User: Which surface of this MobA-like NTP transferase domain protein from Hahella does the minibinder cover?

Target: MGWLILCAGQSSRFGSNKLLARLDNGRILLEQTLDHLVATGIPVFAVCRQDTPEVYEILERKGLEYGIAPQAQQGMGHSLAWGITQVVSWNWAGIVLADMPFIDVSTLKRLASVADAGNIILPEYQEADGLARAGHPVIFGHSFFKAIQTLQGDRGARSLLERYADSVIRQPVGDAGVLLDIDTPGDIPRE

Starting binder: QPLSLEERLARLERHLDINLRRLREYYRQKGESDSEAMRRDIAAVVAGFRRLARRMIAEYRAAQ

The predicted pose of the binder on its target:
Amino acid sequence: MGWLILCAGQSSRFGSNKLLARLDNGRILLEQTLDHLVATGIPVFAVCRQDTPEVYEILERKGLEYGIAPQAQQGMGHSLAWGITQVVSWNWAGIVLADMPFIDVSTLKRLASVADAGNIILPEYQEADGLARAGHPVIFGHSFFKAIQTLQGDRGARSLLERYADSVIRQPVGDAGVLLDIDTPGDIPRE
Amino acid sequence: QPLSLEERLARLERHLDINLRRLREYYRQKGESDSEAMRRDIAAVVAGFRRLARRMIAEYRAAQ
């Protein structure tokens, strides 16, 4: 099992590499995301893009394994499809977006506790409007790794959920962090 | 538990070597060995690792 964290995305709307931005608590965005994953005690593999040495430096300092996706410019779906081939021995892979630093360690542990090789775990958070919203990370059992390898362009892992709806376990979580990604500088929460 | 400069550079070299091997294997499986795409990816990876190594050395020297 393991967390497959996708660090190969573009930061074009952010104006700089958003994974290196600082949060209000002073921590680097990517470092906080990684620290939450490491705190679960579950292995981590990072999928990186070429020519991002600051990202490699963070991973090196934390002693984490990583790979550089060939042709990462083709999109996140392409990079994920490559990344899953690097972890084929895992009985499940949690697909983590590197720009989501607010998912609690307890949430990650809860999702991992219900994962196995034959299911897909989809976290859901009920918002104030009463509607449940699907979040991240999505955990794919090993049985779905071949399907992940077919992803192309910017199509994320969530595009597989309709195809495999009978294998999806919708896991309620009390953690709004499963919905919170950082896409522009204005998305960084204030005190 | 900070690593020495030597240990950091050795780990970086290991990761460079592994990633170049993965890159060549990817293109070999596609039947695209020696393609322009492969050469571009290799060059970008090497350039990134060289920049990081130079920065690690420069930071070490500045702290002396």

Reply: Two binder helices cover the target's strand residues Tyr66 to Ile68, the loop carrying Pro70 and Gln71, and nearby helices bearing Trp82 and the acidic Glu54, Glu57 and Glu60. All structures and binding effects here come from computation, not measurement.

User: Could Arg11Tyr + Arg22Ile + Tyr27Gln in the binder weaken the interaction?

Reply: Yes, it likely weakens it greatly, and no reliable pose emerges. Binder Arg22 normally hydrogen-bonds to target Gln86 and the Tyr66 backbone, which isoleucine's side chain cannot do, though the other substitutions may contribute. The starting design remains the parent, the best so far.

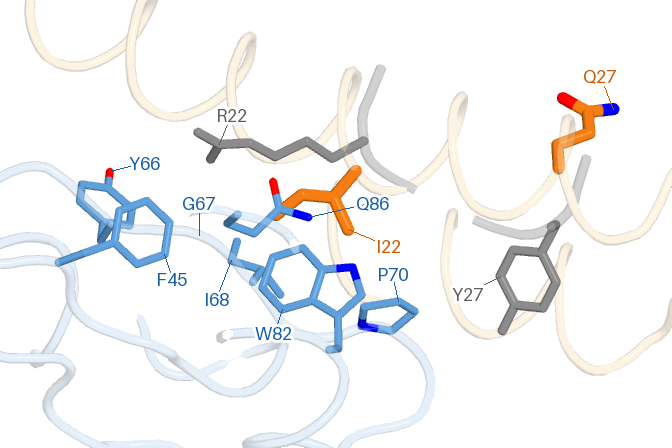
Arg22Ile and Tyr27Gln overlaid on the parent's pose near target Tyr66, Trp82 and Gln86, with old side chains gray, new ones orange and target residues blue. In every panel, a dashed line is a polar contact in that particular model; some don't hold up in repeat predictions, and the text doesn't count them.

User: With Asn19Pro + Tyr26His + Arg55Lys, would the complex be more or less stable?

Reply: Much less stable, by prediction, with no dependable pose. Proline may distort the first helix, and it removes binder Asn19's hydrogen bond to the target's Ile68 backbone.

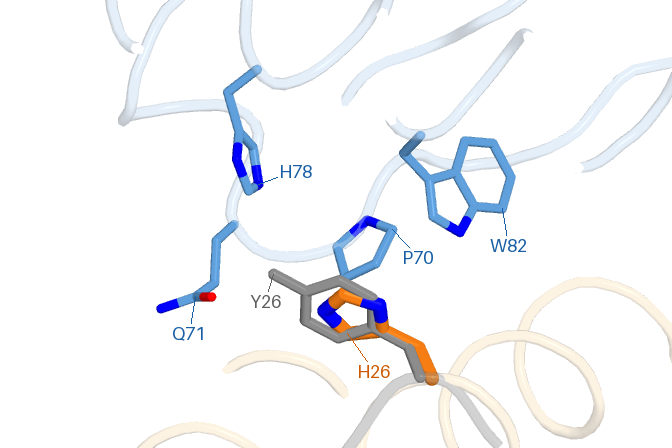
Tyr26His overlaid on the parent's pose beside target Pro70, Gln71 and Trp82.

User: Does Ala44Thr + Gly48Ala + Arg51Glu improve binding?

Reply: Yes, a predicted improvement, and this mutant becomes the parent. Binder Thr44 reaches target Asp51 as well as Gln50. Ala48 rests against target Pro53 and Tyr56, where glycine only grazed Pro53, while Glu51 has less contact with Pro53 than arginine had. Snugger packing and alanine's helix preference may both help.

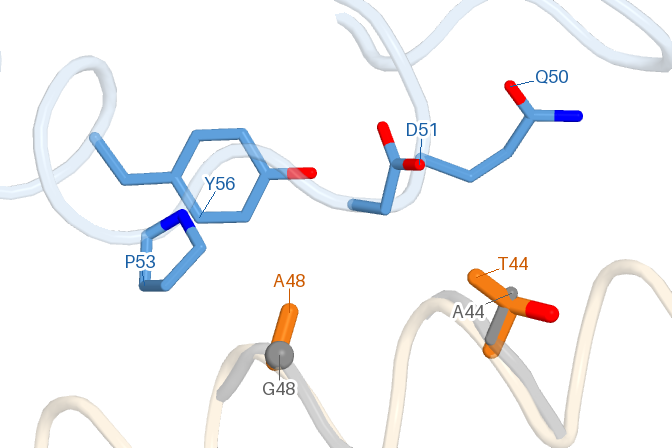
Gly48Ala and Ala44Thr beside target Gln50, Asp51, Pro53 and Tyr56.

User: Would Leu23Ala + Tyr27Leu + Glu59Asp make a stronger or weaker binder?

Reply: Far weaker in the prediction, with no convincing placement. Shrinking binder Leu23 and Tyr27 may withdraw support from target Pro70 and Gln71, while Asp59 retains the negative charge that sat near target Glu57.

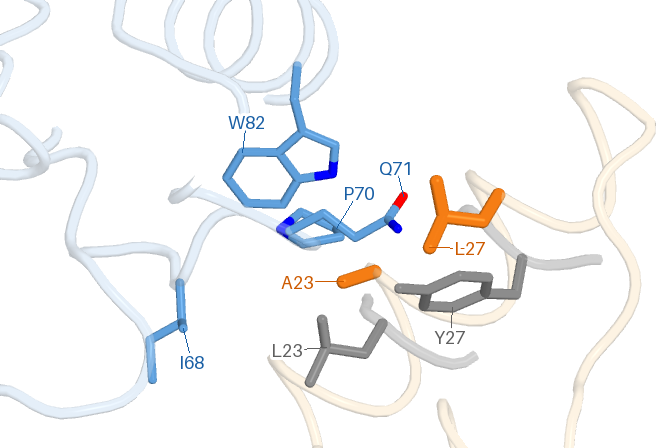
Leu23Ala and Tyr27Leu overlaid on the parent's pose near target Pro70 and Gln71.

User: Could His15Leu + Asn19Tyr + Arg22His weaken the interaction?

Reply: Yes, probably severely; the pose becomes uncertain. The parent's residues here hydrogen-bond to target Glu60, Gln86 and the strand backbone. Leucine has no polar group, and the new rings may not match that geometry.

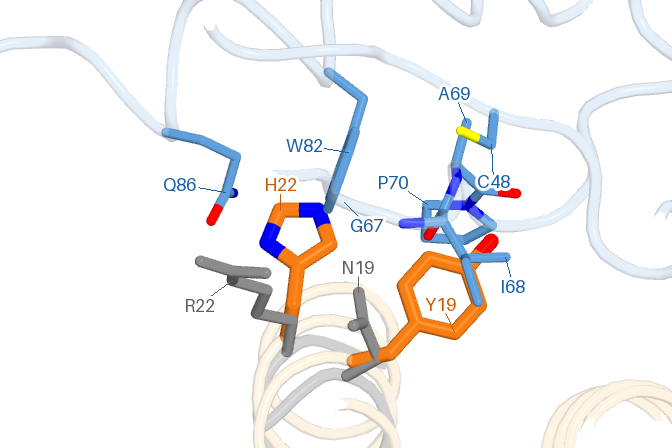
Arg22His and Asn19Tyr overlaid on the parent's pose near target Ile68, Trp82 and Gln86.

User: How would Ser4Thr + Leu52Val affect the complex's stability?

Reply: It is predicted to be more stable, so both substitutions carry forward. Binder Val52 keeps leucine's contacts with target Tyr56 and Glu57 and adds Pro53, and binder Met56 now meets target Glu60. The shorter side chain may seat the helix better, although Thr4, which has no lasting target contact, could also matter.

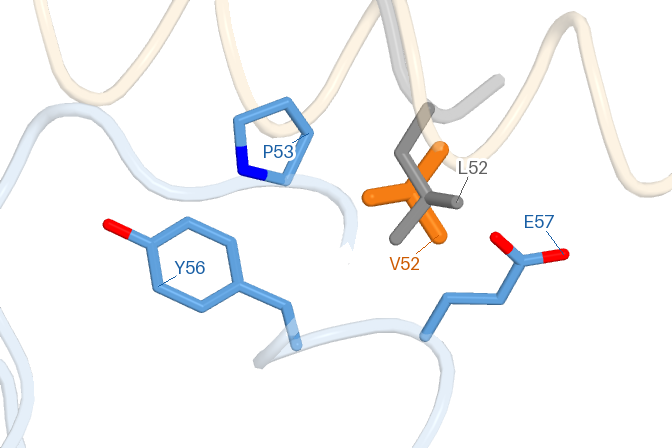
Leu52Val beside target Pro53, Tyr56 and Glu57.

User: Is Arg8Trp + His15Leu + Ala48Met an improvement?

Reply: No, a large predicted regression, without a trustworthy pose. Binder Leu15 cannot reproduce histidine's hydrogen bonds to target Glu60 and Glu65, and methionine may overfill alanine's space against target Pro53 and Tyr56.

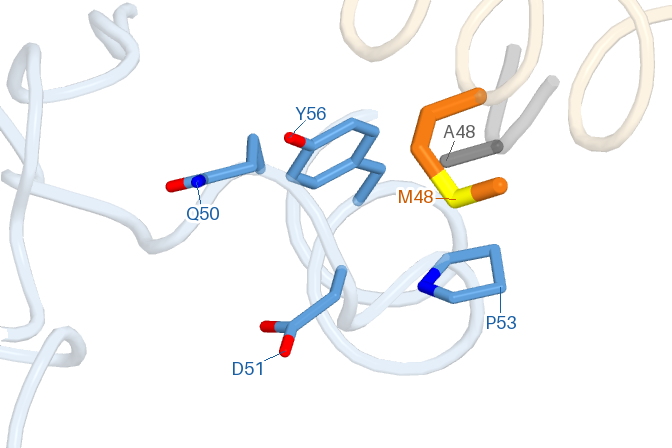
Ala48Met near target Pro53 and Tyr56.

User: Would you call Arg11Tyr + Tyr26His + Glu51Lys stronger or weaker?

Reply: Much weaker, as modelled. Binder Tyr26 lay against target Pro70, His78 and Trp82 and hydrogen-bonded to Gln71; the shorter histidine keeps only Pro70. Binder Asp41 also loses its bond to the target's Gln71 backbone. Contacts at the other substituted positions change little, so this loop is the likely trouble spot.

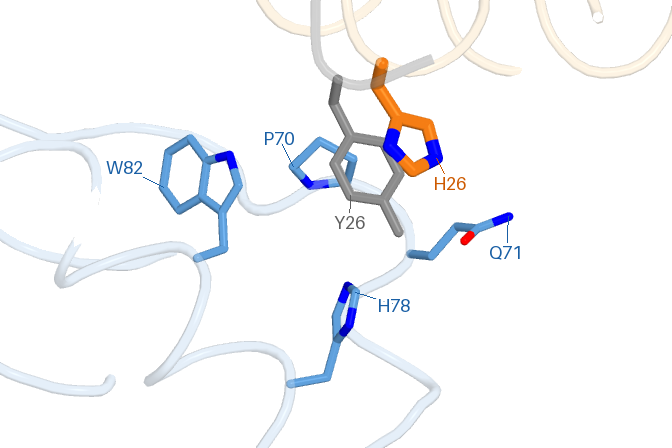
Tyr26His beside target Pro70, Gln71, His78 and Trp82.

User: Might Tyr26Val + Asp41Gln + Ala48Tyr weaken the interaction?

Reply: Yes, a steep drop is expected. The binder moves elsewhere, with its Val26 against target Phe102, Ala176 and Leu180. Losing the aromatic ring and crowding binder position 48 could each disfavor the original site.

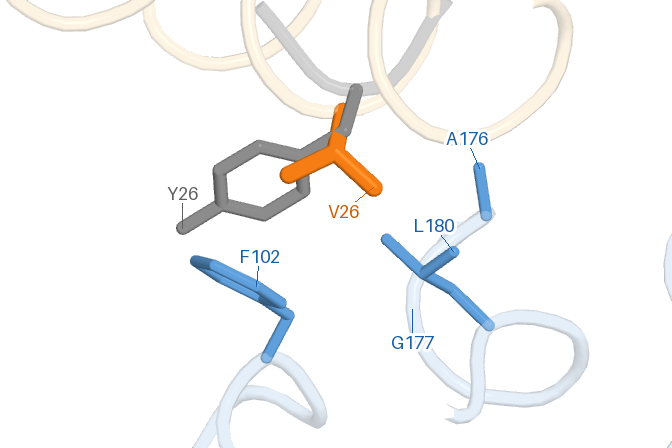
Tyr26Val near target Phe102, Ala176 and Leu180, with the parent laid onto the new pose.

User: Would Tyr26Thr + Asp41Gln + Phe49Arg leave the complex more or less stable?

Reply: Far less stable, computationally, with no settled pose. Besides altering both binder residues that hydrogen-bond to target Gln71, it puts a charge where binder Phe49 nestled among target Tyr56, Tyr66 and Ile68.

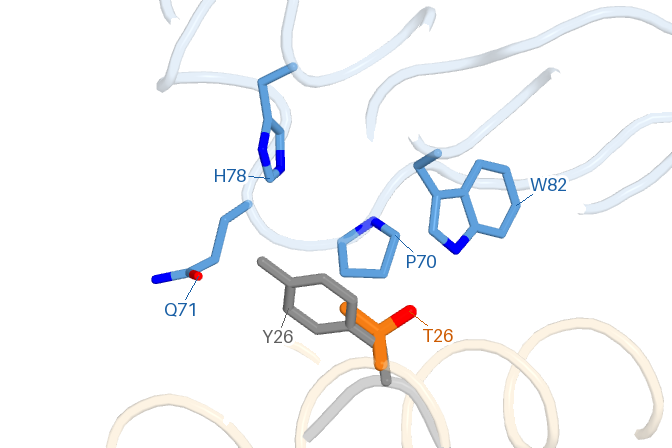
Tyr26Thr overlaid on the parent's pose near target Pro70, Gln71, His78 and Trp82.

User: Does Leu12Asp + Arg22Trp + Phe49Trp represent an improvement?

Reply: No, predicted binding falls sharply and the placement is unreliable. Binder Asp12 would bring a like charge toward target Glu60, and the tryptophans may be too bulky for the spaces arginine and phenylalanine filled.

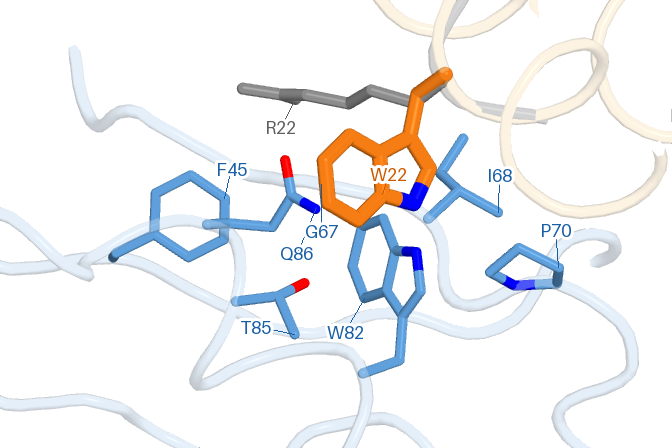
Arg22Trp overlaid on the parent's pose near target Phe45, Trp82 and Gln86.

User: Stronger or weaker with Arg11His + Asp41Leu + Val45Ser?

Reply: Predicted to be far weaker. Binder Leu41 touches target Gln50 and Pro70 but loses aspartate's hydrogen bonds to Gln50 and the Gln71 backbone. Binder Ser45 only brushes target Ile68, where valine fitted against both Ile68 and Gln50. Either loss could matter.

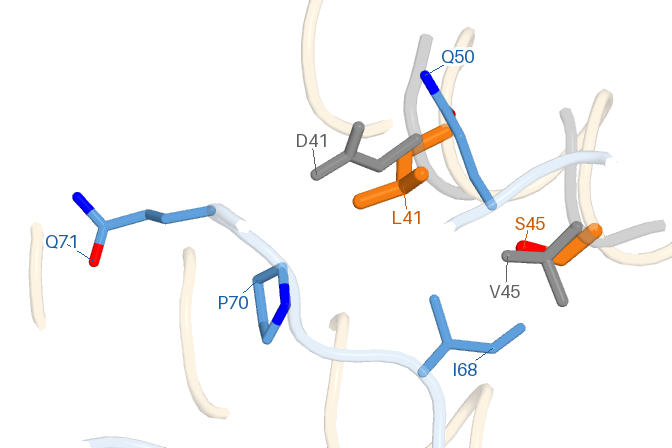
Asp41Leu and Val45Ser beside target Gln50, Ile68, Pro70 and Gln71.

User: Could Glu13Gln + His15Ser + Glu25Arg weaken the interaction?

Reply: Unlikely; it should strengthen it, making this mutant the parent. Binder Ser15 keeps the hydrogen bond to target Glu60 and contact with Tyr66, but drops the bond to Glu65. Neither Gln13 nor Arg25 steadily touches the target, so contacts don't explain the gain. Removing negative charge near an acidic surface might.

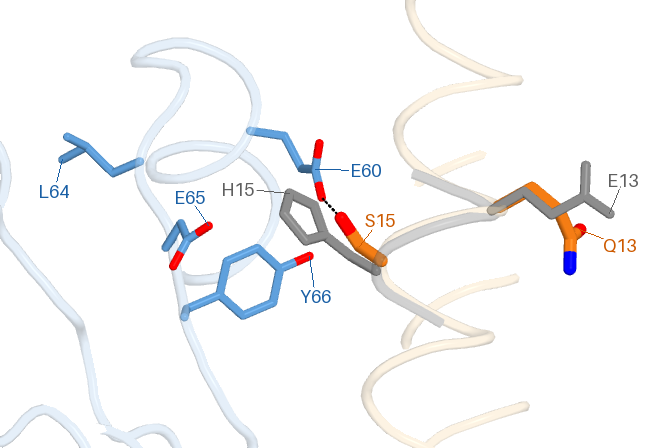
His15Ser and Glu13Gln, with target Glu60, Glu65 and Tyr66.

User: If Leu12Gln + Asp41Gln + Val45Asp went in, would the complex be more or less stable?

Reply: Much less stable in the model. The binder shifts, its Gln41 and Asp45 now hydrogen-bonding to the target's Thr85 backbone and Gln86, respectively. A charge probably suits valine's old place against target Ile68 poorly.

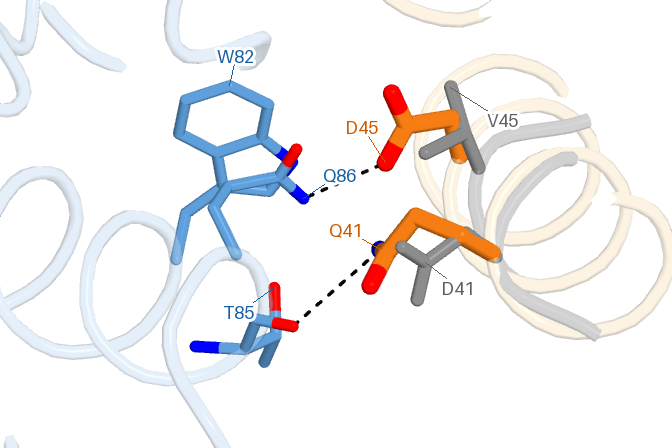
Asp41Gln and Val45Asp near target Trp82, Thr85 and Gln86, with the parent laid onto the new pose.

User: Does Leu23Lys + Glu51Val + Arg55Phe improve binding?

Reply: No, a major computed regression, leaving the pose unresolved. Phenylalanine cannot form binder Arg55's salt bridge with target Glu57, and lysine puts a charge where leucine met target Pro70.

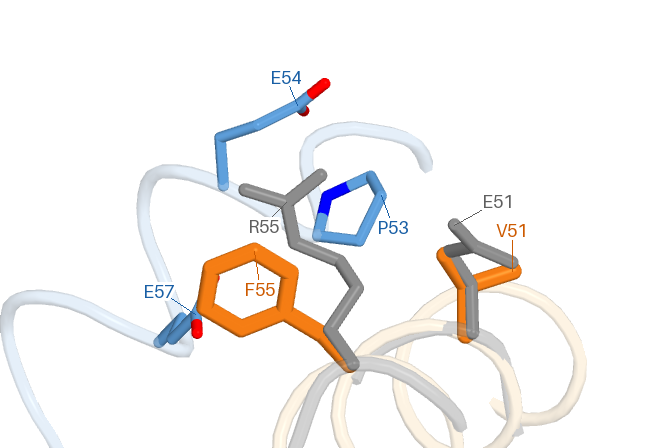
Arg55Phe and Glu51Val overlaid on the parent's pose near target Pro53, Glu54 and Glu57.

User: Would Arg11Lys + Ser15Pro + Phe49Glu give a stronger or weaker binder?

Reply: A much weaker one is predicted. Binder Glu49 hydrogen-bonds to target Tyr66, but gives up phenylalanine's hydrophobic contacts and sits near the like-charged Glu60. Binder Pro15 loses serine's bond to Glu60 and may strain the helix.

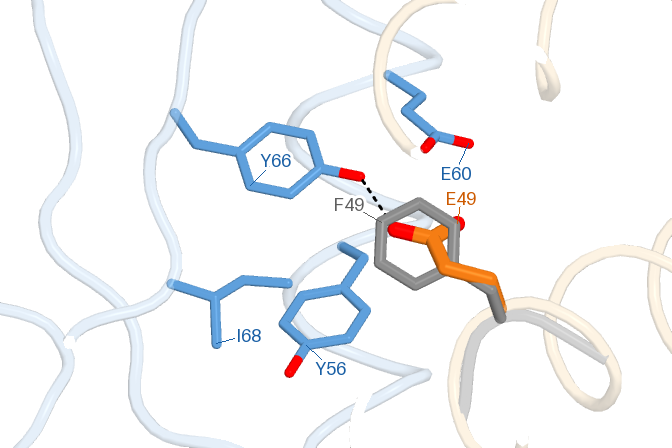
Phe49Glu beside target Tyr56, Glu60, Tyr66 and Ile68.

User: Could Ser15Thr + Asn19Gln + Val45Ala weaken the interaction?

Reply: Yes, it likely does. Binder Thr15 preserves serine's contacts, and Gln19 adds a hydrogen bond to the target's Tyr66 backbone. However, Ala45 scarcely reaches target Ile68, and binder Asp41 loses its bonds to target Gln50 and Gln71, suggesting that end of the interface loosens.

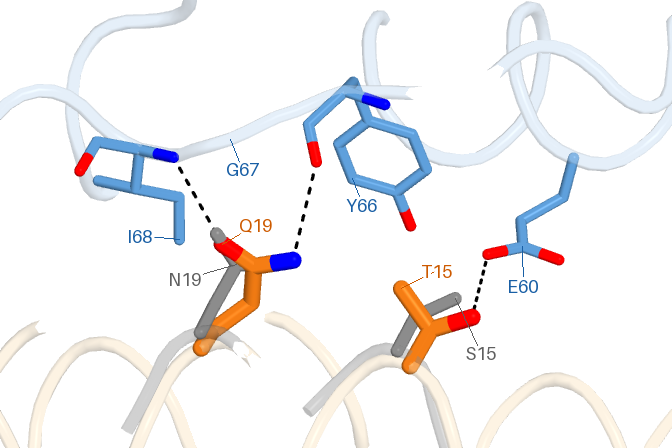
Asn19Gln and Ser15Thr beside target Glu60, Tyr66, Gly67 and Ile68.

User: With Leu12Tyr + Asn19His + Phe49Ile, is the complex more or less stable?

Reply: Far less stable, by prediction, with no credible pose. Histidine may miss binder Asn19's bond to the target's Ile68 backbone, and isoleucine may underfill the space by target Tyr56 and Tyr66.

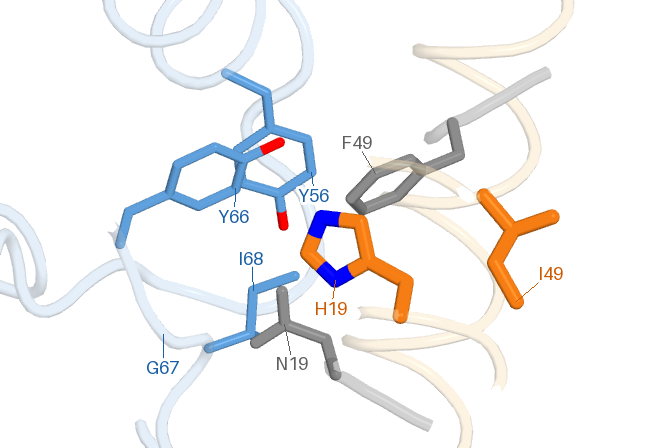
Asn19His and Phe49Ile overlaid on the parent's pose near target Tyr56, Tyr66 and Ile68.

User: Which design is best overall?

Reply: The one carrying Ser4Thr + Glu13Gln + His15Ser + Glu25Arg + Ala44Thr + Gly48Ala + Arg51Glu + Leu52Val. Its predicted binding is far better than the starting design's, and its modelled interface is confident.

Final binder: QPLTLEERLARLQRSLDINLRRLRRYYRQKGESDSEAMRRDIATVVAAFREVARRMIAEYRAAQ

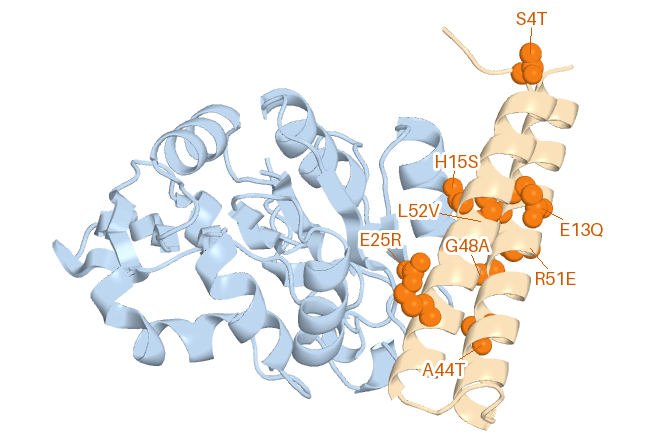
The final complex, with the target pale blue, the binder pale orange and side chains that differ from the start as orange spheres.

User: What does this target want from a binder?

Reply: Substitutions always come in groups here, so single roles are inferences. The predictions favor a hydrophobic center, with binder Phe49 and Val45 against target Ile68, and compact Thr44, Ala48 and Val52 along the target's Gln50 to Tyr56 stretch. Binder Leu23 and a full-length aromatic, Tyr26, cover target Pro70, with the tyrosine also reaching Trp82.

Around these, they favor well-placed polar groups: binder Asn19 and Arg22 for the target's strand backbone, Asp41 for target Gln50 and Gln71, Ser15 for target Glu60, and Arg55 for target Glu57. They disfavor helical prolines, bulk at binder position 48, smaller side chains at 26 or 45, charges at 45 or 49, and added acids facing target Glu60.